Client: Our target is a toxin, and the site mixes acidic side chains with hydrophobic patches across strands, helices and loops. How can a nanobody satisfy the charges while covering the greasy parts?

Toxin sequence: MIKNKSIRYSFKKNEFLKEQRDISFEDVILALESGKLLDDIEHPNKEKYPNQNIFIILIEIKDYVYLVPYVEDDTSIFLKTIIPSRQMNKKYNKGVSK

Starting nanobody: QVQLVESGGGLVQAGGSLRLSCTASGYDGTFTYMAWYRQAPGKERELVAAITKREVAIYADSVKGRFTISRDNTKNTVSLQMDSLKPEDTAVYYCNARDTNLATGEVYDFWGQGTQVTVSS

Predicted starting complex, target first:
Amino acid sequence: MIKNKSIRYSFKKNEFLKEQRDISFEDVILALESGKLLDDIEHPNKEKYPNQNIFIILIEIKDYVYLVPYVEDDTSIFLKTIIPSRQMNKKYNKGVSK
Amino acid sequence: QVQLVESGGGLVQAGGSLRLSCTASGYDGTFTYMAWYRQAPGKERELVAAITKREVAIYADSVKGRFTISRDNTKNTVSLQMDSLKPEDTAVYYCNARDTNLATGEVYDFWGQGTQVTVSS
Repeated sequence: MIKNKSIRYSFKKNEFLKEQRDISFEDVILALESGKLLDDIEHPNKEKYPNQNIFIILIEIKDYVYLVPYVEDDTSIFLKTIIPSRQMNKKYNKGVSK
Repeated sequence: QVQLVESGGGLVQAGGSLRLSCTASGYDGTFTYMAWYRQAPGKERELVAAITKREVAIYADSVKGRFTISRDNTKNTVSLQMDSLKPEDTAVYYCNARDTNLATGEVYDFWGQGTQVTVSS
């Protein structure tokens, strides 16, 4: 049974992302709620990051594809960071190589 | 050929409940995600809820706590339980299934024809 889980993140990490990368977890939440999720996968490095998963999302205001590592428990989805991905952007954002 | 068939729409009084169902046929795999969108007259189509192949559910703020999405991957069926319905939930509801090929980057969206939900005051 799948329930509404709260999306959580570190305030300090969010301030770092805003300051250093001009992107925020609020941008991710908007993308998720706007149908911009492209894929939801297990972290490929299971040895180093067991139980982490990755949202692959298009953030329209950036016109770019990002990886958003997250962990999940019974009540929440915790977003870890926001990483631009040239490889995934090239694959999913066809017609314009960035 | 992928075909999505919705059912469960109708007329209901405010505060009532409906359950939408959608089954995809002609697809031999697991969709990346399945979703419900809605479109009211004069408005753009908006996401209501989505559920990934990992069964992570995502909801629009306006429906959180009232709607519950679920999927059955063996039958390629997605359902939307809609409780505590409000007149503003009145719309045509569309089933969506997305197939994303991670290796090639190809994304295909499949759409049903829609089912009307009308909530009277």

Consultant: It needs hydrogen-bond partners for any polar groups it buries, and nonpolar side chains that fit the rest. All structures and binding effects here are computed predictions, not measurements. Numbering runs sequentially along each chain, without an antibody scheme, and substitutions are always in the nanobody.

Client: Does the A57Y, G105Y mutant outperform the starting design?

Consultant: No, it is predicted to underperform. In CDR2, Tyr57 touches the toxin's Ile2, as alanine does. In CDR3, Tyr105 replaces a glancing contact with packing on the toxin's Met88, Lys91 and Tyr92 and a hydrogen bond to Gln87. However, the nanobody's Leu102 loses its backbone bond to Lys91, perhaps because the loop must accommodate the ring.

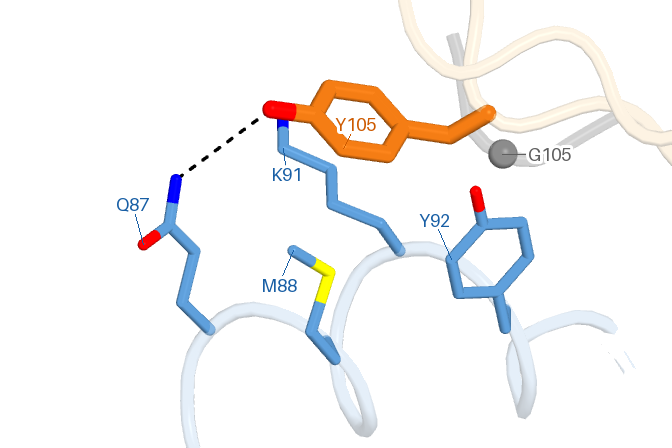
G105Y near Gln87, Met88, Lys91 and Tyr92, with the old side chain gray, the new orange and the toxin's residues blue. These views use one predicted model apiece and draw its polar contacts as dashes; the discussion ignores those that don't recur across predictions.

Client: Summarise the binding consequence of Y33S, T100N and G105Y.

Consultant: Reduced binding, by prediction. Ser33 in CDR1 gives up tyrosine's faint contact with the toxin. Asn100 in CDR3 keeps threonine's bond to the toxin's Leu38 backbone and its packing on Tyr92, while Tyr105 rests on Lys91. These contacts do not explain the decline.

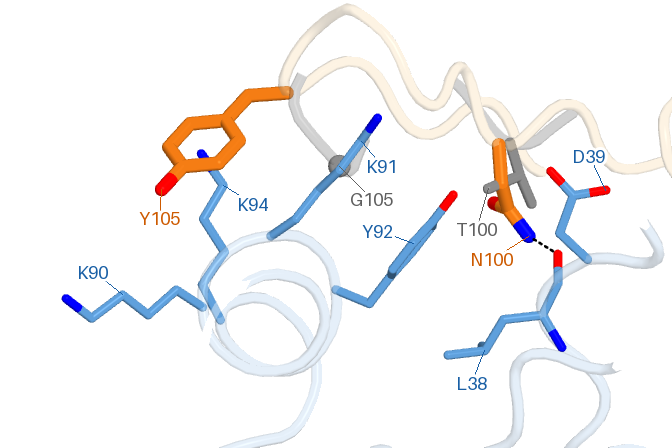
T100N and G105Y near the toxin's Leu38, Lys91 and Tyr92.

Client: Are R54N, I58K and T100M together harmful or helpful?

Consultant: Very harmful, the prediction suggests, with no reliable pose. Arg54 in CDR2 normally forms a salt bridge with the toxin's Asp40 and hydrogen bonds with Asn53 and Tyr70; asparagine lacks that charge and reach. Lys58 puts a charge where isoleucine meets the toxin's Leu32, and Met100 removes a hydroxyl. Any of these could be responsible.

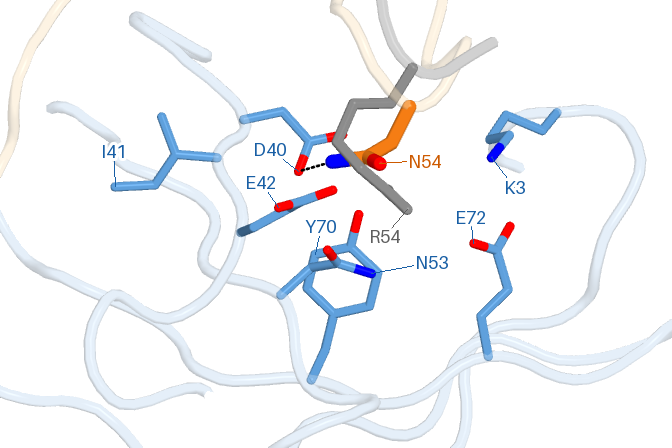
R54N near the toxin's Asp40, Asn53 and Tyr70.

Client: Should I58V go into the affinity-maturation round?

Consultant: Yes, it greatly boosts predicted binding and becomes the best design so far. This CDR2 side chain moves from the toxin's Leu32 and Glu33 to Gly35 and Leu37 as the pose shifts. The nanobody's Lys53 loses its salt bridge to the toxin's Asp39, but Thr32 now hydrogen-bonds to Asp39, and Tyr33 packs against Leu38. Removing one methyl group seems to let the nanobody seat better.

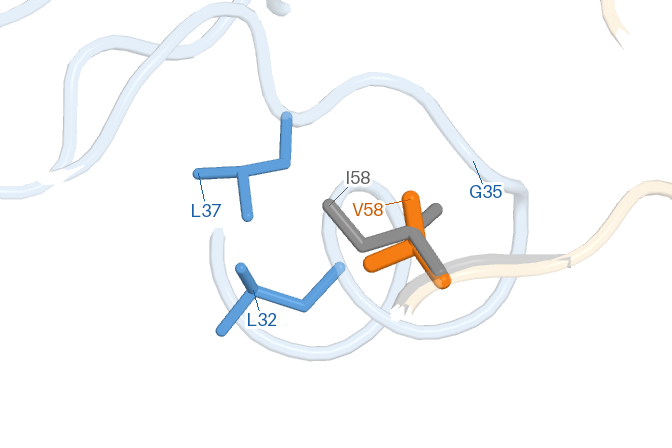
I58V near the toxin's Leu32, Gly35 and Leu37, with the old binder laid onto the new pose.

Client: How would you describe the impact of T32P, Y59S and D109K?

Consultant: Most likely strongly negative, with no dependable modelled pose. The nanobody's Tyr59 and Asp109 only graze the toxin, whereas Thr32 bonds to its Asp39 and contacts Ile41. Proline cannot donate a hydrogen bond and constrains the backbone, making it a plausible but unproven cause.

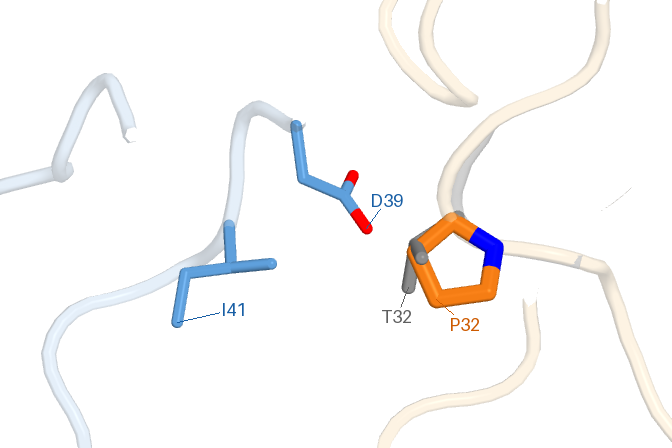
T32P near the toxin's Asp39 and Ile41, with the mutant laid onto the earlier pose.

Client: Does Y33H with A103M beat the best design so far?

Consultant: No, predicted binding falls. His33 retains tyrosine's packing on the toxin's Leu38 and Asp39 and adds a bond to the Leu38 backbone. Met103 in CDR3 reaches the toxin's Pro44, which alanine only brushes. The contacts look richer, so they leave the result unexplained.

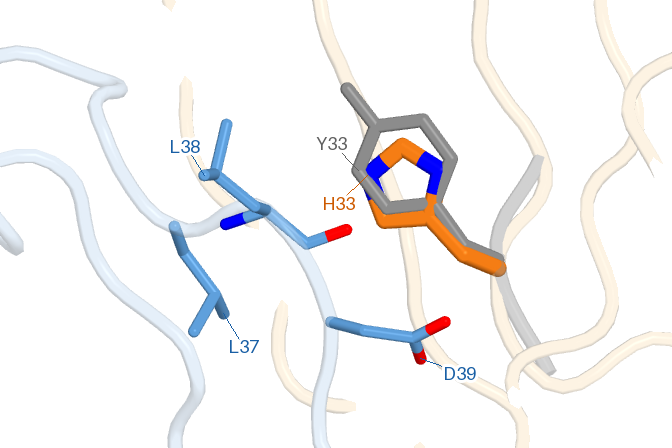
Y33H near the toxin's Leu37, Leu38 and Asp39.

Client: What is the binding consequence of Y33L with E55R?

Consultant: Essentially unaltered predicted binding, so neither is adopted. Leu33 keeps contact with the toxin's Asp39 but not Leu38. In CDR2, Glu55 scarcely reaches the toxin's Lys3, and arginine finds no stable partner. The aromatic ring at 33 appears dispensable, unless the two effects cancel.

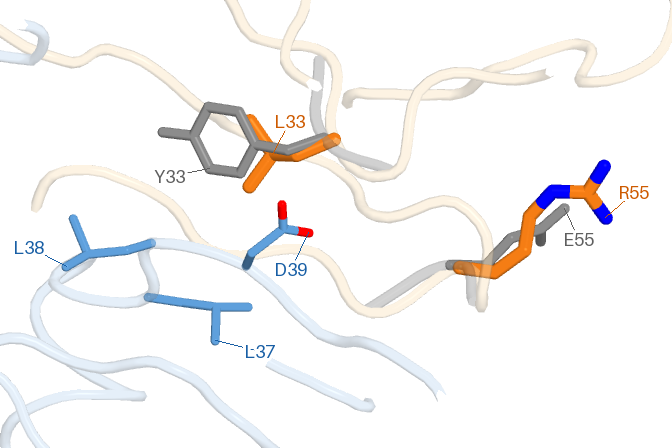
Y33L, from the mutant also carrying E55R, near the toxin's Leu37, Leu38 and Asp39.

Client: Do R54S and Y59K help or harm the complex?

Consultant: They are predicted to harm it. Ser54 still hydrogen-bonds to the toxin's Asp40 and Asn53, but arginine's salt bridges to Asp40 and Glu72 and its bond to Tyr70 disappear. Lys59 remains peripheral, and nearby nanobody contacts are lost too. This acidic patch probably prefers a long, positive side chain.

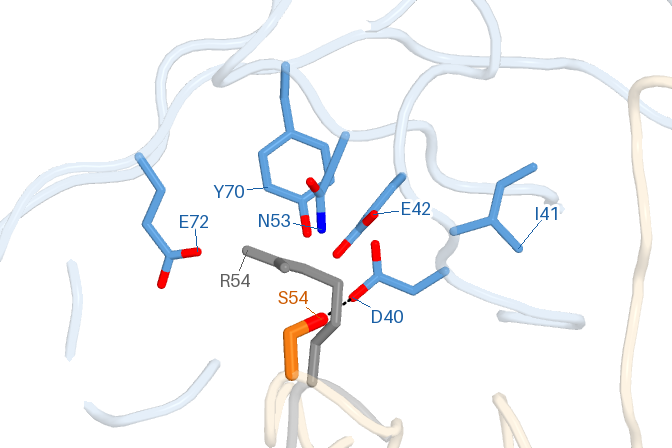
R54S near the toxin's Asp40, Asn53, Tyr70 and Glu72.

Client: Should V56R, R98V and T100P go forward?

Consultant: No, they severely undermine predicted binding, and no convincing pose emerges. Val56 in CDR2 sits among the toxin's Ile2, Lys3, Leu37 and Phe55, an unpromising place for a positive charge. In CDR3, Arg98 bonds to the toxin's Leu38 backbone, and Thr100 to Asp39 and Tyr92. Neither replacement side chain can do that, so all three are suspects.

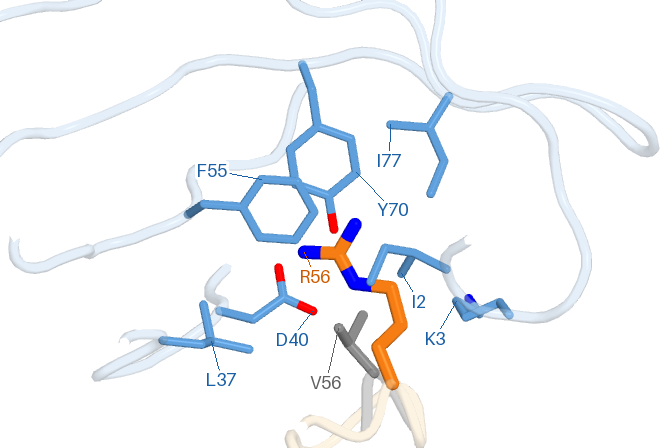
V56R near the toxin's Ile2, Lys3, Leu37 and Phe55, with the mutant laid onto the earlier pose.

Client: What impact do T100N and G105Y have on the best design so far?

Consultant: A strongly negative one, by prediction. Asn100 keeps the bond to the toxin's Tyr92 but loses threonine's hold on Asp39. Tyr105 leans on the toxin's Gln87, while the nanobody's Val107 comes away from Tyr92. Either the missing bond or the added bulk could unsettle CDR3.

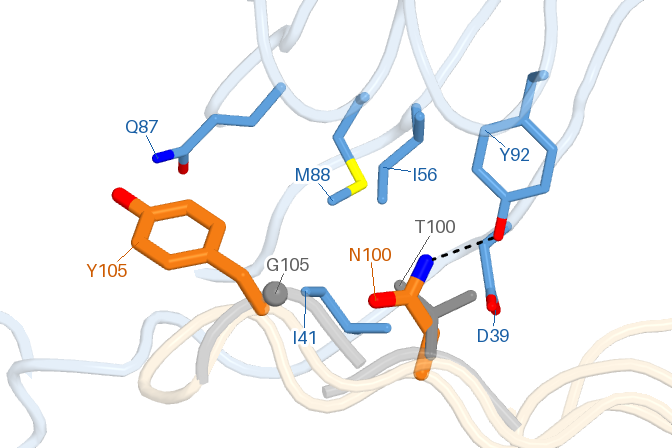
T100N and G105Y near the toxin's Asp39, Gln87 and Tyr92.

Client: Does T52S outperform the best design so far?

Consultant: No, it is predicted to fall far short. Ser52 in CDR2 preserves the bond to the toxin's Asp40 but loses threonine's packing on Leu37. The pose shifts, separating the nanobody's Thr32 from Ile41, breaking its bond to Asp39, and pulling Tyr33 off Leu38. In this setting, the methyl group seems to steady the pose.

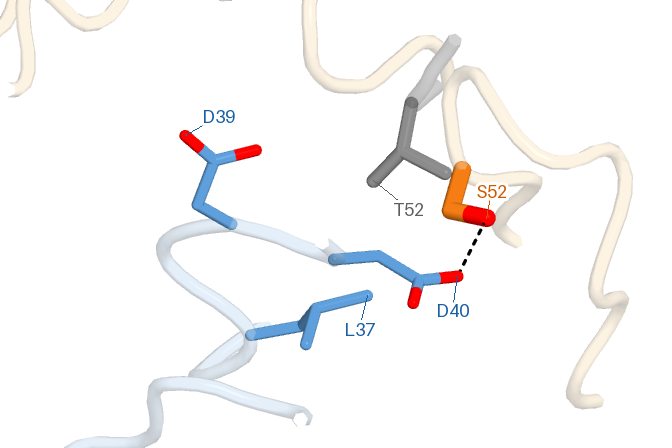
T52S near the toxin's Leu37, Asp39 and Asp40.

Client: Summarise the consequence of T100Y.

Consultant: Sharply reduced predicted binding, with no trustworthy pose. Thr100 bridges the toxin's Asp39 and Tyr92 with a short side chain. Tyrosine carries its hydroxyl much farther out, and its ring probably cannot fit there.

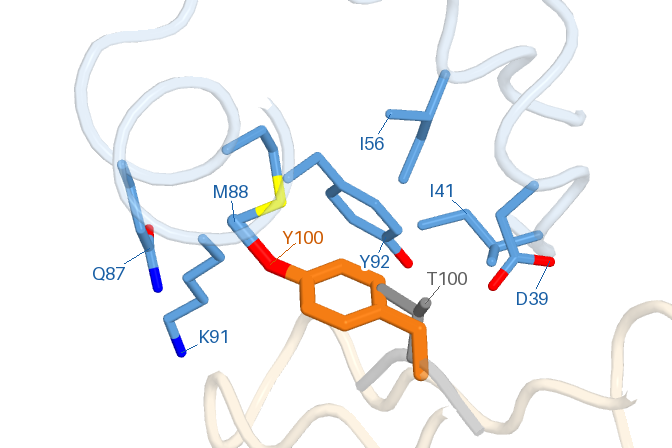
T100Y near the toxin's Asp39 and Tyr92.

Client: Are R98Y, L102V and G105L helpful or harmful?

Consultant: Very harmful in the prediction, which cannot place the nanobody with confidence. Leu102 normally lies among the toxin's Ile41, Pro44, Leu67 and Met88, and valine may be too short for that hydrophobic patch. The mutant also removes the arginine that bonds to the toxin's Leu38 backbone and adds bulk at 105, so the effects are inseparable.

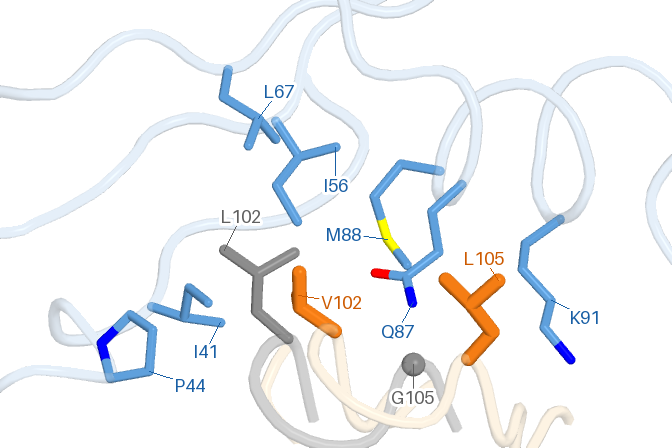
L102V and G105L near the toxin's Ile41, Pro44, Leu67 and Met88, with the mutant laid onto the earlier pose.

Client: Should T32S, V56I and E106T go into affinity maturation?

Consultant: Yes, they improve predicted binding, and all three join the best design so far. Ser32 keeps the bond to the toxin's Asp39 while releasing Ile41. The nanobody's Ile56 retains contact with Ile2, Lys3 and Phe55, though not Leu37. Position 106 in CDR3 has no steady contact before or after. Thr100 gains a backbone bond to the toxin's Asp39 and packing on Met88, which may outweigh Arg54 losing its bond to Asn53. No single substitution can take the credit.

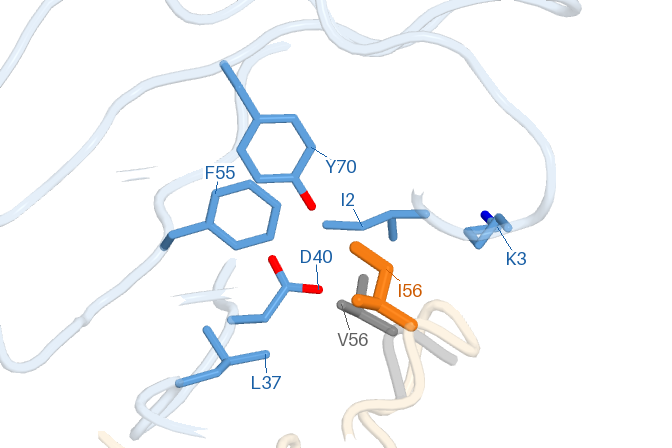
V56I near the toxin's Ile2, Lys3, Leu37 and Phe55.

Client: How would you describe the impact of S32A, T52S and Y59T?

Consultant: Strongly negative, most likely, and the modelled pose changes. Ala32 touches the toxin's Asp39 but cannot replace serine's hydrogen bond. Ser52 still bonds to Asp40, and Thr59 stays marginal. The missing hydroxyl at 32 may matter, though T52S alone has already disturbed an earlier design.

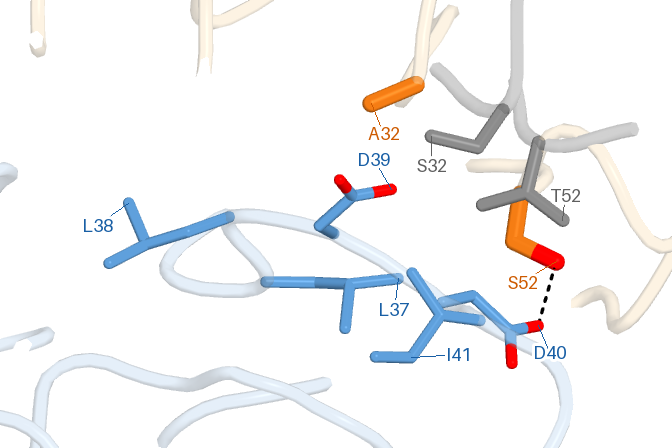
T52S and S32A near the toxin's Leu37, Asp39 and Asp40.

Client: Does the Y33F, T52A, I56V mutant outperform the best design so far?

Consultant: No, it is predicted to do far worse. Phe33 keeps tyrosine's packing and adds the toxin's Leu37, but Ala52 cannot hydrogen-bond to Asp40, and Val56 loses contact with Ile2. Covering a carboxylate while removing its partner is often costly, which may contribute here.

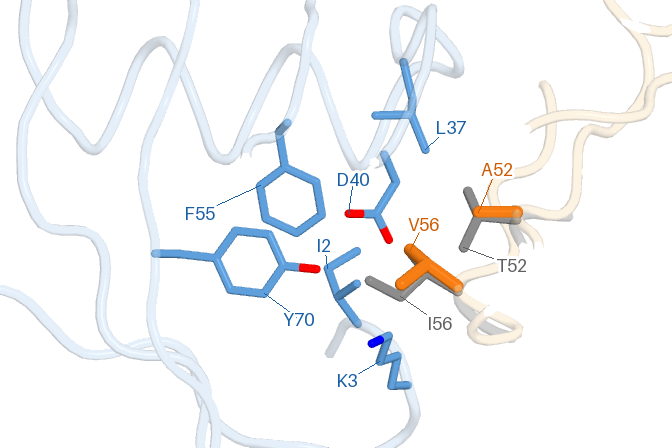
I56V and T52A near the toxin's Ile2, Asp40 and Phe55.

Client: What is the binding consequence of Y33L with T52S?

Consultant: Enhanced predicted binding, so both are carried forward. Leu33 trades contact with the toxin's Leu38 for Leu37 while keeping Asp39, and Ser52 maintains the bond to Asp40. The nanobody's Val58 gains packing on the toxin's Leu32, and Gly105 gains a backbone bond to Lys91. Serine's earlier cost evidently depends on context. Leucine may supply the packing on Leu37 that serine cannot, though the background has also changed.

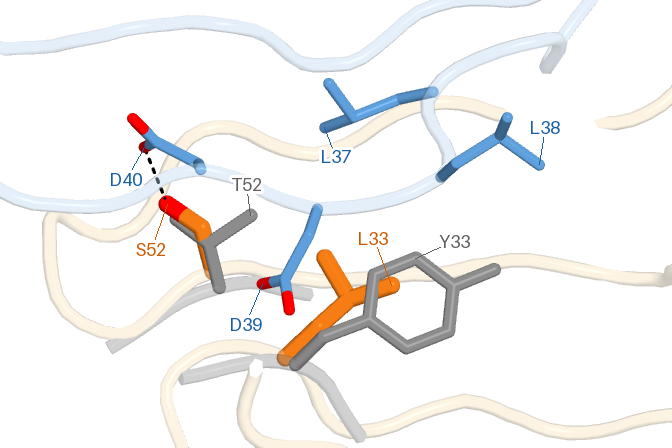
Y33L and T52S near the toxin's Leu37, Asp39 and Asp40.

Client: Are S52L and G105E harmful or helpful?

Consultant: Very harmful, according to the prediction. Leu52 lies against the toxin's Asp40 without serine's hydrogen bond. Glu105 touches Gln87 but loses glycine's backbone bond to Lys91. The nanobody's Arg54 and Ile56 also lose contacts with the toxin's Lys3, suggesting that CDR2 is crowded.

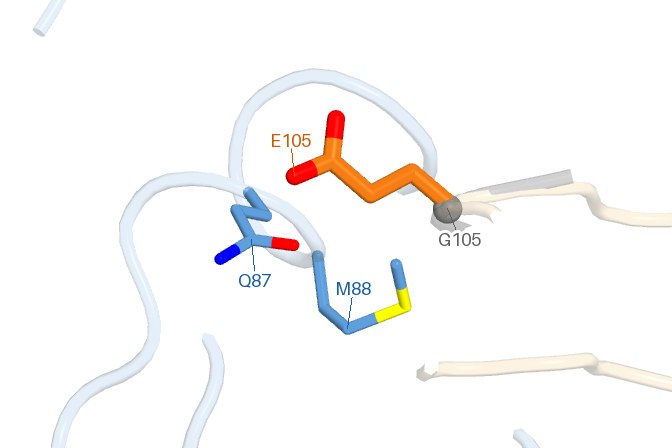
G105E near the toxin's Gln87 and Met88.

Client: Which design is best overall?

Consultant: The one carrying T32S, Y33L, T52S, V56I, I58V and E106T. Its predicted binding is far better than the start's, and its interface is modelled with confidence.

Final nanobody: QVQLVESGGGLVQAGGSLRLSCTASGYDGTFSLMAWYRQAPGKERELVAAISKREIAVYADSVKGRFTISRDNTKNTVSLQMDSLKPEDTAVYYCNARDTNLATGTVYDFWGQGTQVTVSS

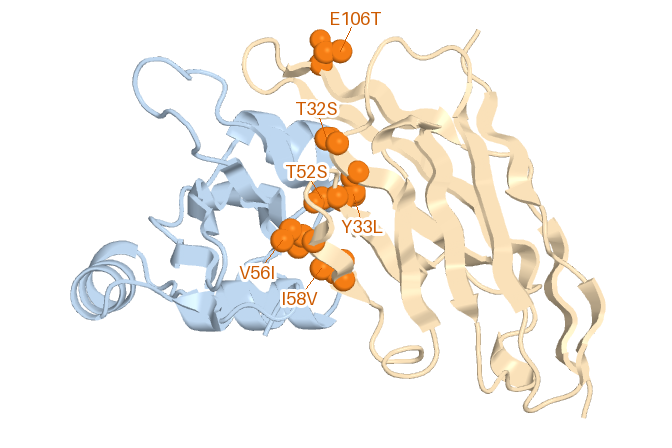
The whole final complex, with the toxin pale blue, the nanobody pale orange and side chains that differ from the start as orange spheres.

Client: So what does this toxin want from a binder?

Consultant: The predictions favor small hydroxyl side chains facing its two aspartates: Ser32 and Thr100 at Asp39, and serine or threonine at 52, depending on its neighbors, at Asp40. They favor keeping Arg54 for the salt bridge to Asp40 and Arg98 for the Leu38 backbone.

Around this polar core, they favor aliphatic packing: the nanobody's Leu33 and Val58 on the toxin's Leu37, its Ile56 on Ile2 and Phe55, and its Leu102 on Ile41, Pro44, Leu67 and Met88. Glycine at 105 seems to suit the approach to the toxin's Lys91.

They argue against bulk at 100 or 105, removing the hydroxyl at 32 or 52, and shortening either arginine, although most of that evidence comes from combined substitutions. Extra contacts alone do not ensure better predicted binding, so judge each substitution alongside its neighbors and the overall pose.